Biochemist: The target is a DUF4144 family protein: MAKKPYPRLLVLDQSIEFIDSEETFNDSLHGLDEATKRDTFYILEDGQCFDLAGNKVTTLGMAELTALVQQQLIAEGQCCVSKLQLQDVSQAFSLLSEWA

The starting nanobody, numbered sequentially along its chain, is: QVQLQESGGGLVQAGSSLRLACAATGSFSSILTSGWYRQAPGKQRGMVAIINSGGRTKYADSVKGRFTISRDNAKNTVYLQMNSLKPEDTATYYCHAIALVDDGNGDILYHYWGQGTQVTVSS

The predicted pose of the binder on its target:
């Protein structure tokens, strides 16, 4: 199976997390039920999205990506992000990696 | 559209303190994360301390307990209080900020860097 590179963004339970290693990736997935695993996917730096089986899935739109990132930034203590509009996936990686 | 103005660098003896300041001016909606990076000759630029808009901080291991980052939102200024300075702290210190700038359709994210201020710590 072709292994996808790191870093990646893990989309799990309507949250988004920066992942920089296989160990951290596996730790985040530990103990999930099958319904949750079915809906879980990850995003590579080029914007391609894959499910946990490694199958390519539909890329996430910028509005949806922006919403996930906004929610995570708020959880990290950022304010004043309600009008943020991401221009590309690299901005999501940049914002989320600073506090990982 | 945003300019970062650093101040407070200089030449000091080991064990001294310095306070760096970085004022953001120009047209922006808000500053998200801002902070300080440093680069010594022959080294890569590295994070020293960052602070987000809610006041959460992160420090490099080499400066924990000696350096304190803070921000004054009314002045759009971030500070680095550097205590117990060591010769290995000698570097050019760069201010960095992630700013949101309204382009008429929402807030667009931009990265800004200052020009750098020299800190030299003699033994």
């Amino acid at each position: 199976m072709a292994k996808k590179p790191y870093p990646r963004l893990l989309v799990l339970d309507q949250s988004i997390e920066f992942i920089d290693s296989e160990e951290t990736f596996n730790d985040s997935l530990h103990g999930l039920d099958e319904a949750t695993k079915r809906d879980t996917f990850y995003i590579l730096e080029d914007g391609q999205c894959f499910d946990l089986a490694g199958n390519k899935v539909t890329t996430l739109g910028m509005a949806e990506l922006t919403a996930l990132v906004q929610q995570q930034l708020i959880a990290e203590g950022q304010c004043c992000v309600s009008k943020l509009q991401l221009q590309d996936v690299s901005q999501a990686f940049s914002l989320l990696s600073e506090w990982a | 559209q945003v300019q970062l103005q650093e101040s407070g660098g200089g030449l000091v003896q080991a064990g001294s303190s310095l306070r760096l300041a970085c004022a953001a001016t120009g047209s922006f909606s808000s500053i998200l994360t801002s902070g300080w990076y440093r680069q010594a000759p022959g080294k890569q630029r590295g994070m020293v301390a960052i602070i987000n808009s809610g006041g959460r901080t992160k420090y490099a291991d080499s400066v924990k307990g000696r350096f304190t980052i803070s921000r004054d939102n009314a002045k759009n200024t971030v500070y680095l209080q550097m205590n117990s300075l060591k010769p290995e702290d000698t570097a050019t210190y760069y201010c960095h900020a992630i700013a949101l700038v309204d382009d008429g359709n929402g807030d667009i994210l931009y990265h800004y860097w200052g020009q750098g201020t020299q800190v030299t710590v003699s033994s």

Structural biologist: Every structure and binding outcome here is computed, not measured.

Biochemist: How does predicted affinity respond to I50K/S53N/L109Q?

Structural biologist: It rises, and this becomes the parent. In CDR2, I50 only rests against target E98 and W99, whereas K50 keeps the W99 contact and forms a salt bridge and a hydrogen bond with E98. Binder N53 gives up hydrogen bonds to target Q78, and Q109 in CDR3 bonds to target Q91's backbone. Charge pairing plausibly helps, but no change is isolated.

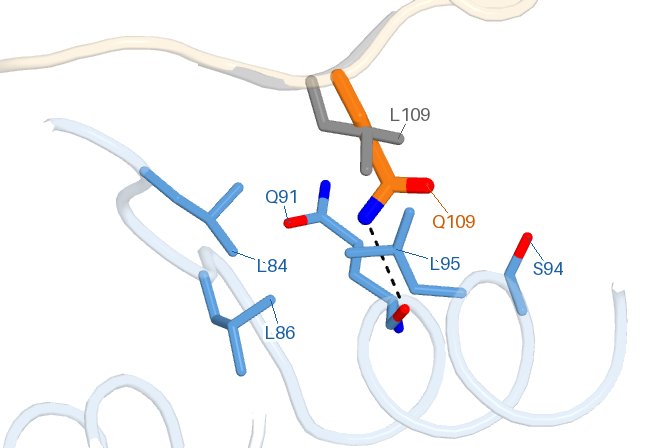
L109Q near target Q91, S94 and L95, with the old side chain gray, the new orange and target residues blue. Each close-up shows one of several predicted models, with close polar atoms joined by dashes; the discussion ignores those that don't recur across predictions.

Biochemist: K50I/D107S/Q109L would impair recognition of the target. True?

Structural biologist: True, predicted recognition suffers badly, so the parent stays. Binder S107 preserves the backbone pairing with target K83 and Q85, but I50 loses the salt bridge to target E98, and L109 loses contact with target Q91. Removing that acid's partner may be costly.

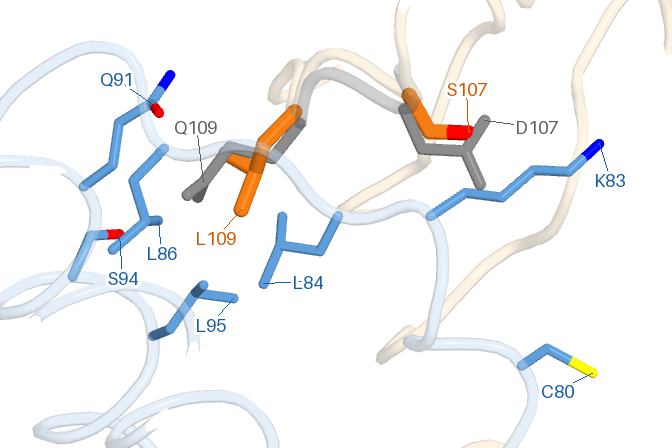
D107S/Q109L near target K83, Q91 and L95.

Biochemist: Could you say whether L32Y/T33L/N53E is favorable for binding?

Structural biologist: No, it is predicted to be very unfavorable. In the parent's CDR1, L32 grazes the target and T33 hydrogen-bonds to target W99, while CDR2's N53 bonds to target C79's backbone. Larger side chains might crowd this patch, but the variant cannot be placed reliably.

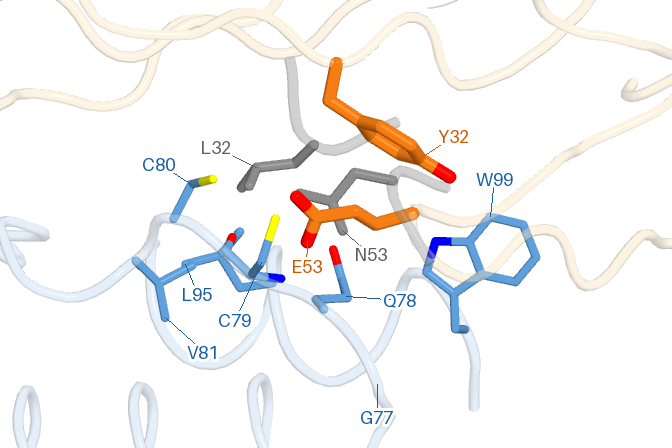
N53E/L32Y overlaid on the parent's pose, near target Q78, C79 and V81.

Biochemist: Would ordering L100Y/I108L/Q109V give me a better binder?

Structural biologist: No, a far worse one is predicted. These CDR3 positions normally meet target V81, Q85/Q87 and Q91/L95, respectively. Reshaping all three may spoil the loop's fit, though no dependable pose shows how.

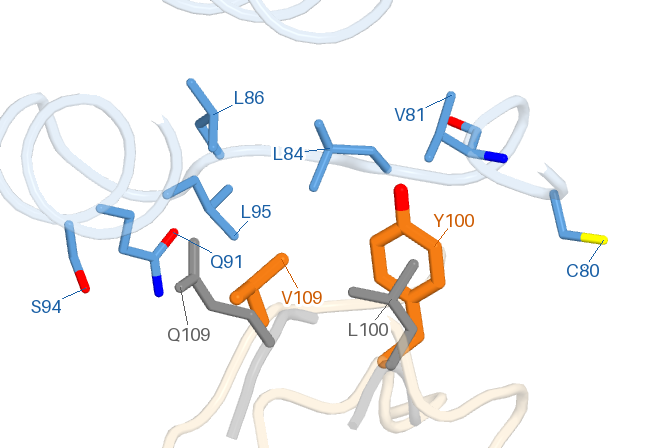
L100Y/Q109V with target V81, Q91 and L95.

Biochemist: What happens to predicted affinity with S30I/T33L/D107N?

Structural biologist: It falls sharply. The parent's S30 only brushes target C80, but T33 bonds to target W99 and D107 pairs with the target's backbone. Leucine lacks threonine's hydroxyl, which could matter, but the new contacts are uncertain.

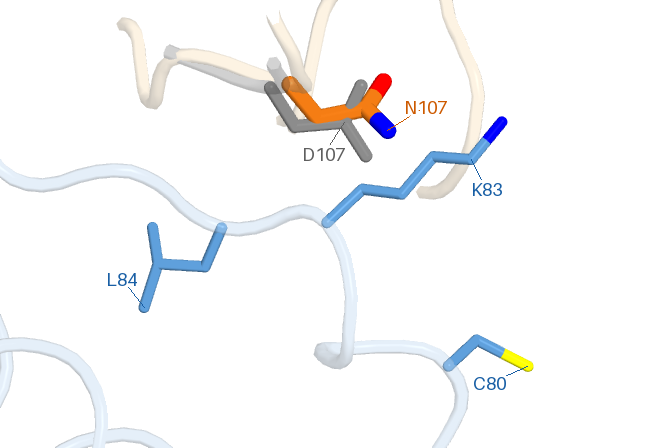
D107N with target C80, K83 and L84.

Biochemist: T33P/N53H/D107N would weaken recognition. True?

Structural biologist: True, severely in the prediction, with no trustworthy placement. Proline removes both the hydroxyl and the backbone NH from the residue contacting target W99, and histidine puts a ring where asparagine meets target Q78 and C79. Either could hurt, as could replacing binder D107.

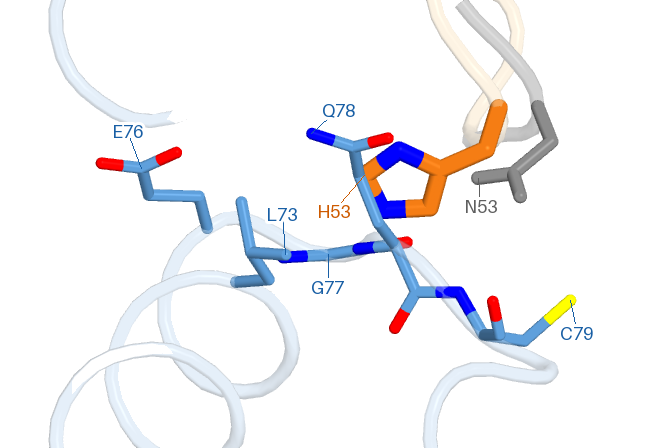
N53H overlaid on the parent's pose, near target G77, Q78 and C79.

Biochemist: Is L32G/G106K/D107G a favorable change?

Structural biologist: No, computed binding is much poorer, and the pose is unresolved. Binder L32 and G106 scarcely reach the target, whereas D107 pairs with target K83 and Q85. Glycine might loosen that pairing, and the added lysine might repel K83.

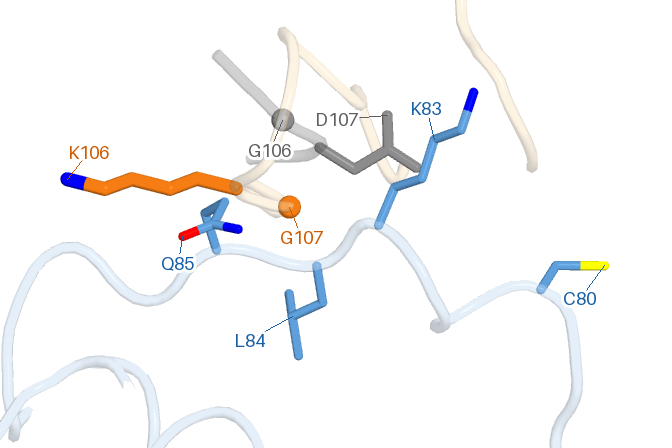
D107G/G106K overlaid on the parent's pose, near target K83 and Q85.

Biochemist: Would R56Q/I98F/L100M make a better binder than the parent?

Structural biologist: No, expect a far worse one. Binder Q56 loses arginine's hydrogen bond to target W99's backbone, F98 adds contact with target L95, and M100 meets target L84 instead of V81. The binder's K50 salt bridge and one D107 backbone bond also disappear, suggesting that the new packing disturbs its polar neighbors.

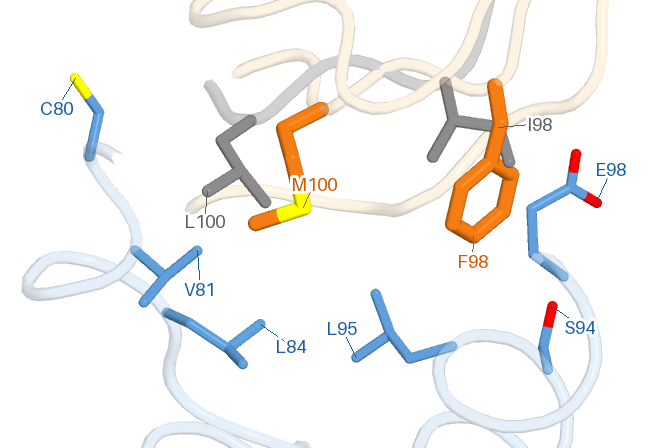
I98F/L100M near target V81, L84, L95 and E98.

Biochemist: Describe the effect of I98Q on predicted affinity.

Structural biologist: It rises, and the change is carried forward. Like isoleucine, this CDR3 glutamine lies against target E98. Binder T33 now touches E98 too, and binder K58 reaches target W99. A polar amide probably suits the acid better than a hydrocarbon does.

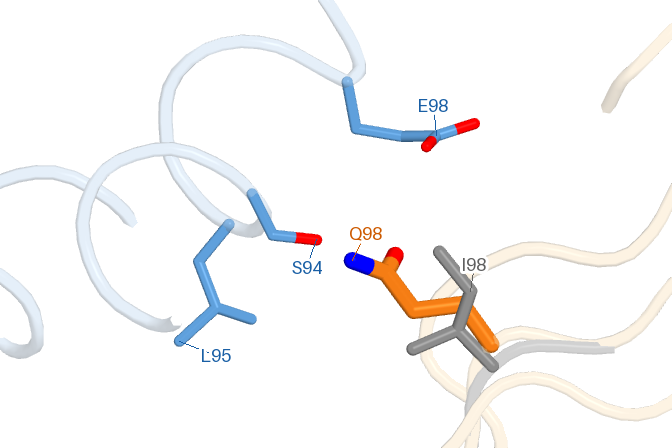
I98Q near target S94, L95 and E98.

Biochemist: D102E/D103L/D107H would impair recognition. True?

Structural biologist: True, modelled recognition drops steeply, leaving no credible pose. Of these three binder aspartates, only D107 makes substantial contact, at target K83 and Q85. Removing two negative charges from a loop beside that lysine may contribute.

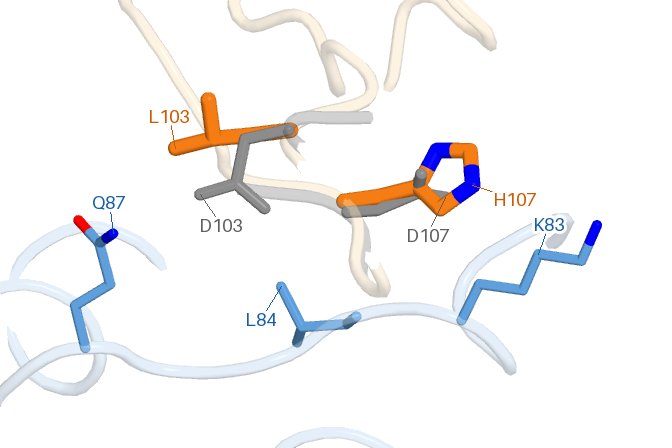
D107H/D103L with target K83, L84 and Q87.

Biochemist: Does T33E/I51Y/D107P favor binding?

Structural biologist: No, the prediction is strongly unfavorable. Binder T33 sits against target E98, which glutamate could repel, and binder I51 only skims target W99. Proline has no backbone NH to offer where D107 pairs with the target. Without a reliable pose, these explanations remain guesses.

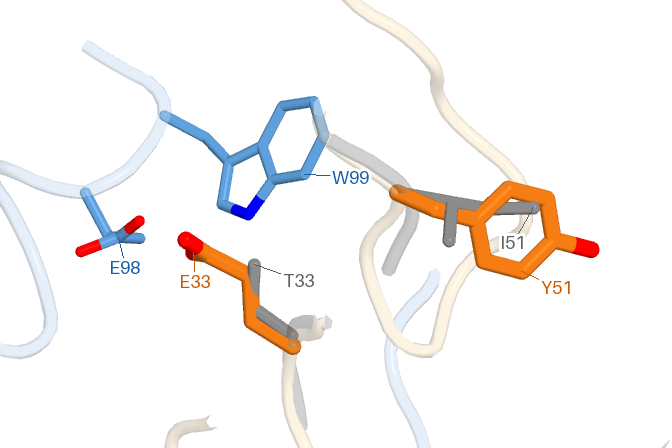
T33E/I51Y overlaid on the parent's pose, near target E98 and W99.

Biochemist: Would ordering Y110E get me a better binder?

Structural biologist: No, a worse one is expected. Neither side chain at this CDR3 position contacts the target consistently. Binder I108 loses its contact with target Q85, but the contacts offer no direct explanation.

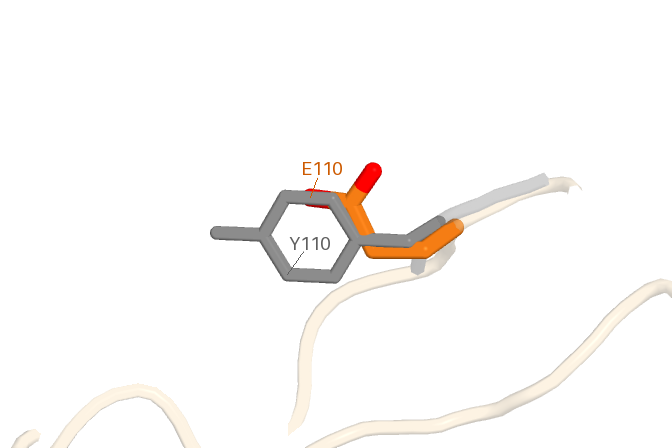
Y110E, with no target residue close enough to draw.

Biochemist: How does S30K/L32R/T33S affect predicted affinity?

Structural biologist: It falls a long way, and the binding geometry is uncertain. Two long, positive side chains replace residues that lightly touch the target around C80 and V81. Serine keeps a hydroxyl but lacks threonine's methyl, possibly weakening the packing against target E98 and W99.

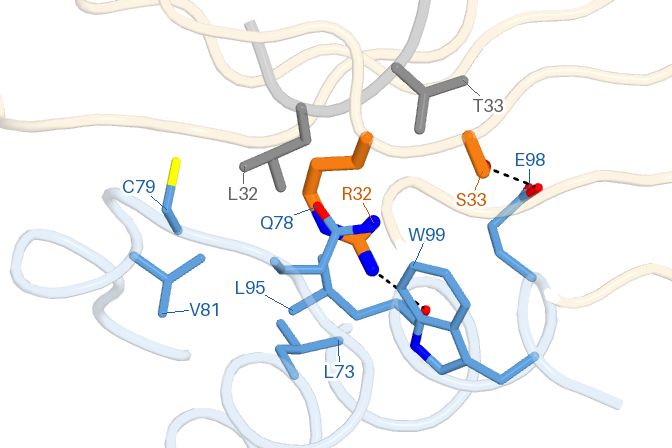
L32R/T33S with target Q78, V81, E98 and W99.

Biochemist: N52S/G54R/D107N would harm recognition. True?

Structural biologist: True, predicted recognition is impaired. Binder S52 trades target Q78 for G77, and R54 lies along target G77 to C79, where glycine hardly made contact. However, binder N107 loses the backbone bond to target K83, and L100 and I108 lose contact with target V81 and Q85. The CDR3 losses may outweigh the CDR2 gains.

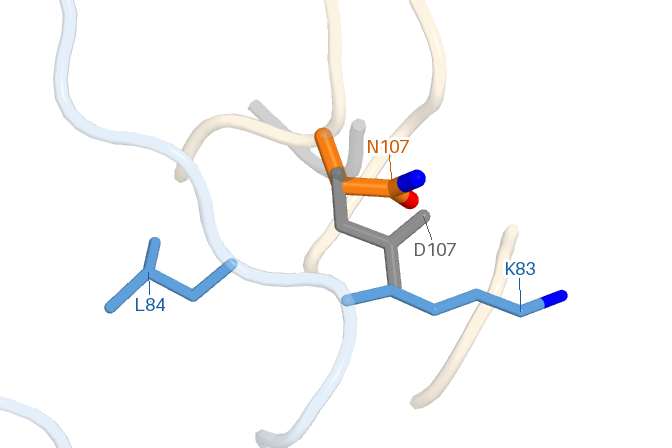
D107N near target K83 and L84.

Biochemist: Could you say whether D102E/G106V/Q109L is favorable?

Structural biologist: Yes, it is predicted to be, and it becomes the parent. Binder E102 forms a salt bridge with target K83, where the shorter aspartate had no lasting contact. V106 rests against target Q85, which glycine only grazed. L109 gives up a hydrogen bond to target S94 but adds packing against target Q91. Extra reach and nonpolar surface may both help, though their shares cannot be separated.

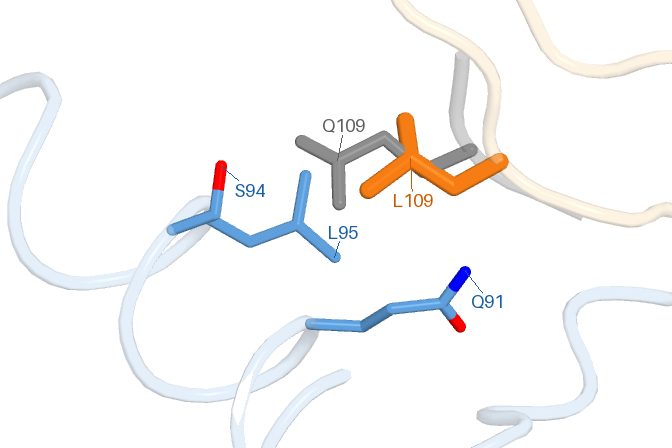
Q109L near target Q91, S94 and L95.

Biochemist: Would L32I give me a better binder than I have now?

Structural biologist: No, a far worse one, by prediction. Both isomers just brush target Q78, C79, V81 and L95, but neighboring binder T33 loses its packing against target E98 and W99. Branching closer to the backbone may shift CDR1.

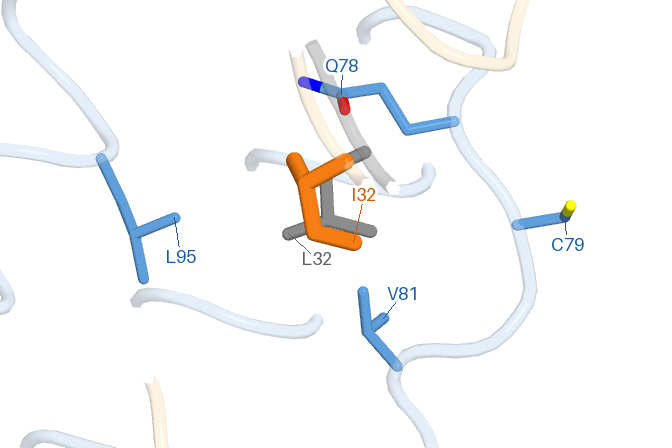
L32I near target Q78, C79, V81 and L95.

Biochemist: Describe what T33A/K50I/D107S does to predicted affinity.

Structural biologist: It falls greatly. Binder A33 loses the hydrogen bond and nearly all contact with target W99. Target E98 loses both its salt bridge to binder K50 and its hydrogen bond to binder Q98. Since binder S107 keeps its backbone pairing, those losses seem the likelier cause.

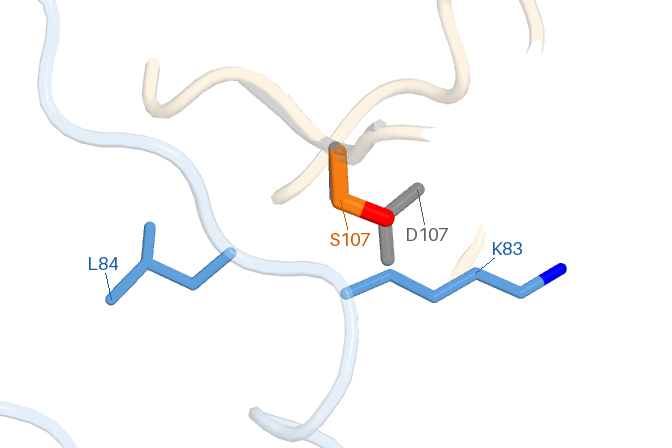
D107S near target K83 and L84.

Biochemist: Which design is best overall?

Structural biologist: The one carrying I50K/S53N/I98Q/D102E/G106V, with position 109 back to leucine. Its interface is confidently modelled, and its predicted binding is far better than the starting design's.

Its sequence is: QVQLQESGGGLVQAGSSLRLACAATGSFSSILTSGWYRQAPGKQRGMVAKINNGGRTKYADSVKGRFTISRDNAKNTVYLQMNSLKPEDTATYYCHAQALVEDGNVDILYHYWGQGTQVTVSS

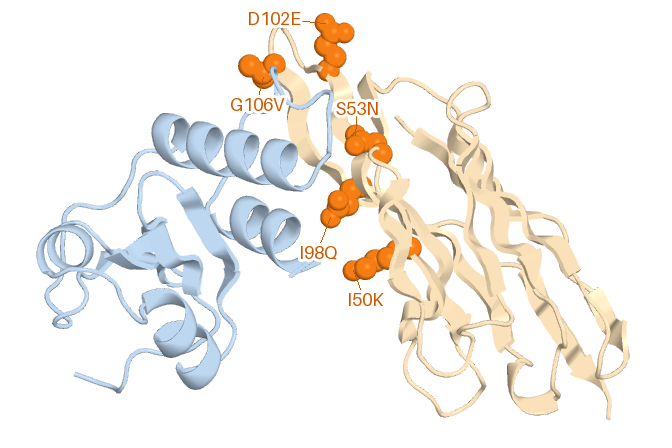
The final complex, target pale blue and binder pale orange, with side chains differing from the start as orange spheres.

Biochemist: What does this target want from a binder?

Structural biologist: The predictions favor polar partners for target E98: lysine at binder position 50 and glutamine at 98, the latter being the only gain shown by a single change. They favor surrounding target W99 with binder T33, N52, R56 and K58, while N53 meets target Q78 and C79.

Along CDR3, they favor a glutamate at 102 reaching target K83, backbone pairing through D107, and H111 bonding to target S94. Aliphatic side chains at 100, 106, 108 and 109 cover target V81, Q85, Q87 and Q91/L95, respectively.

They argue against L32I and Y110E, even though neither position makes much contact. Every variant replacing binder T33, K50 or D107 also fares worse, although always alongside other changes, so keeping those three is the cautious choice.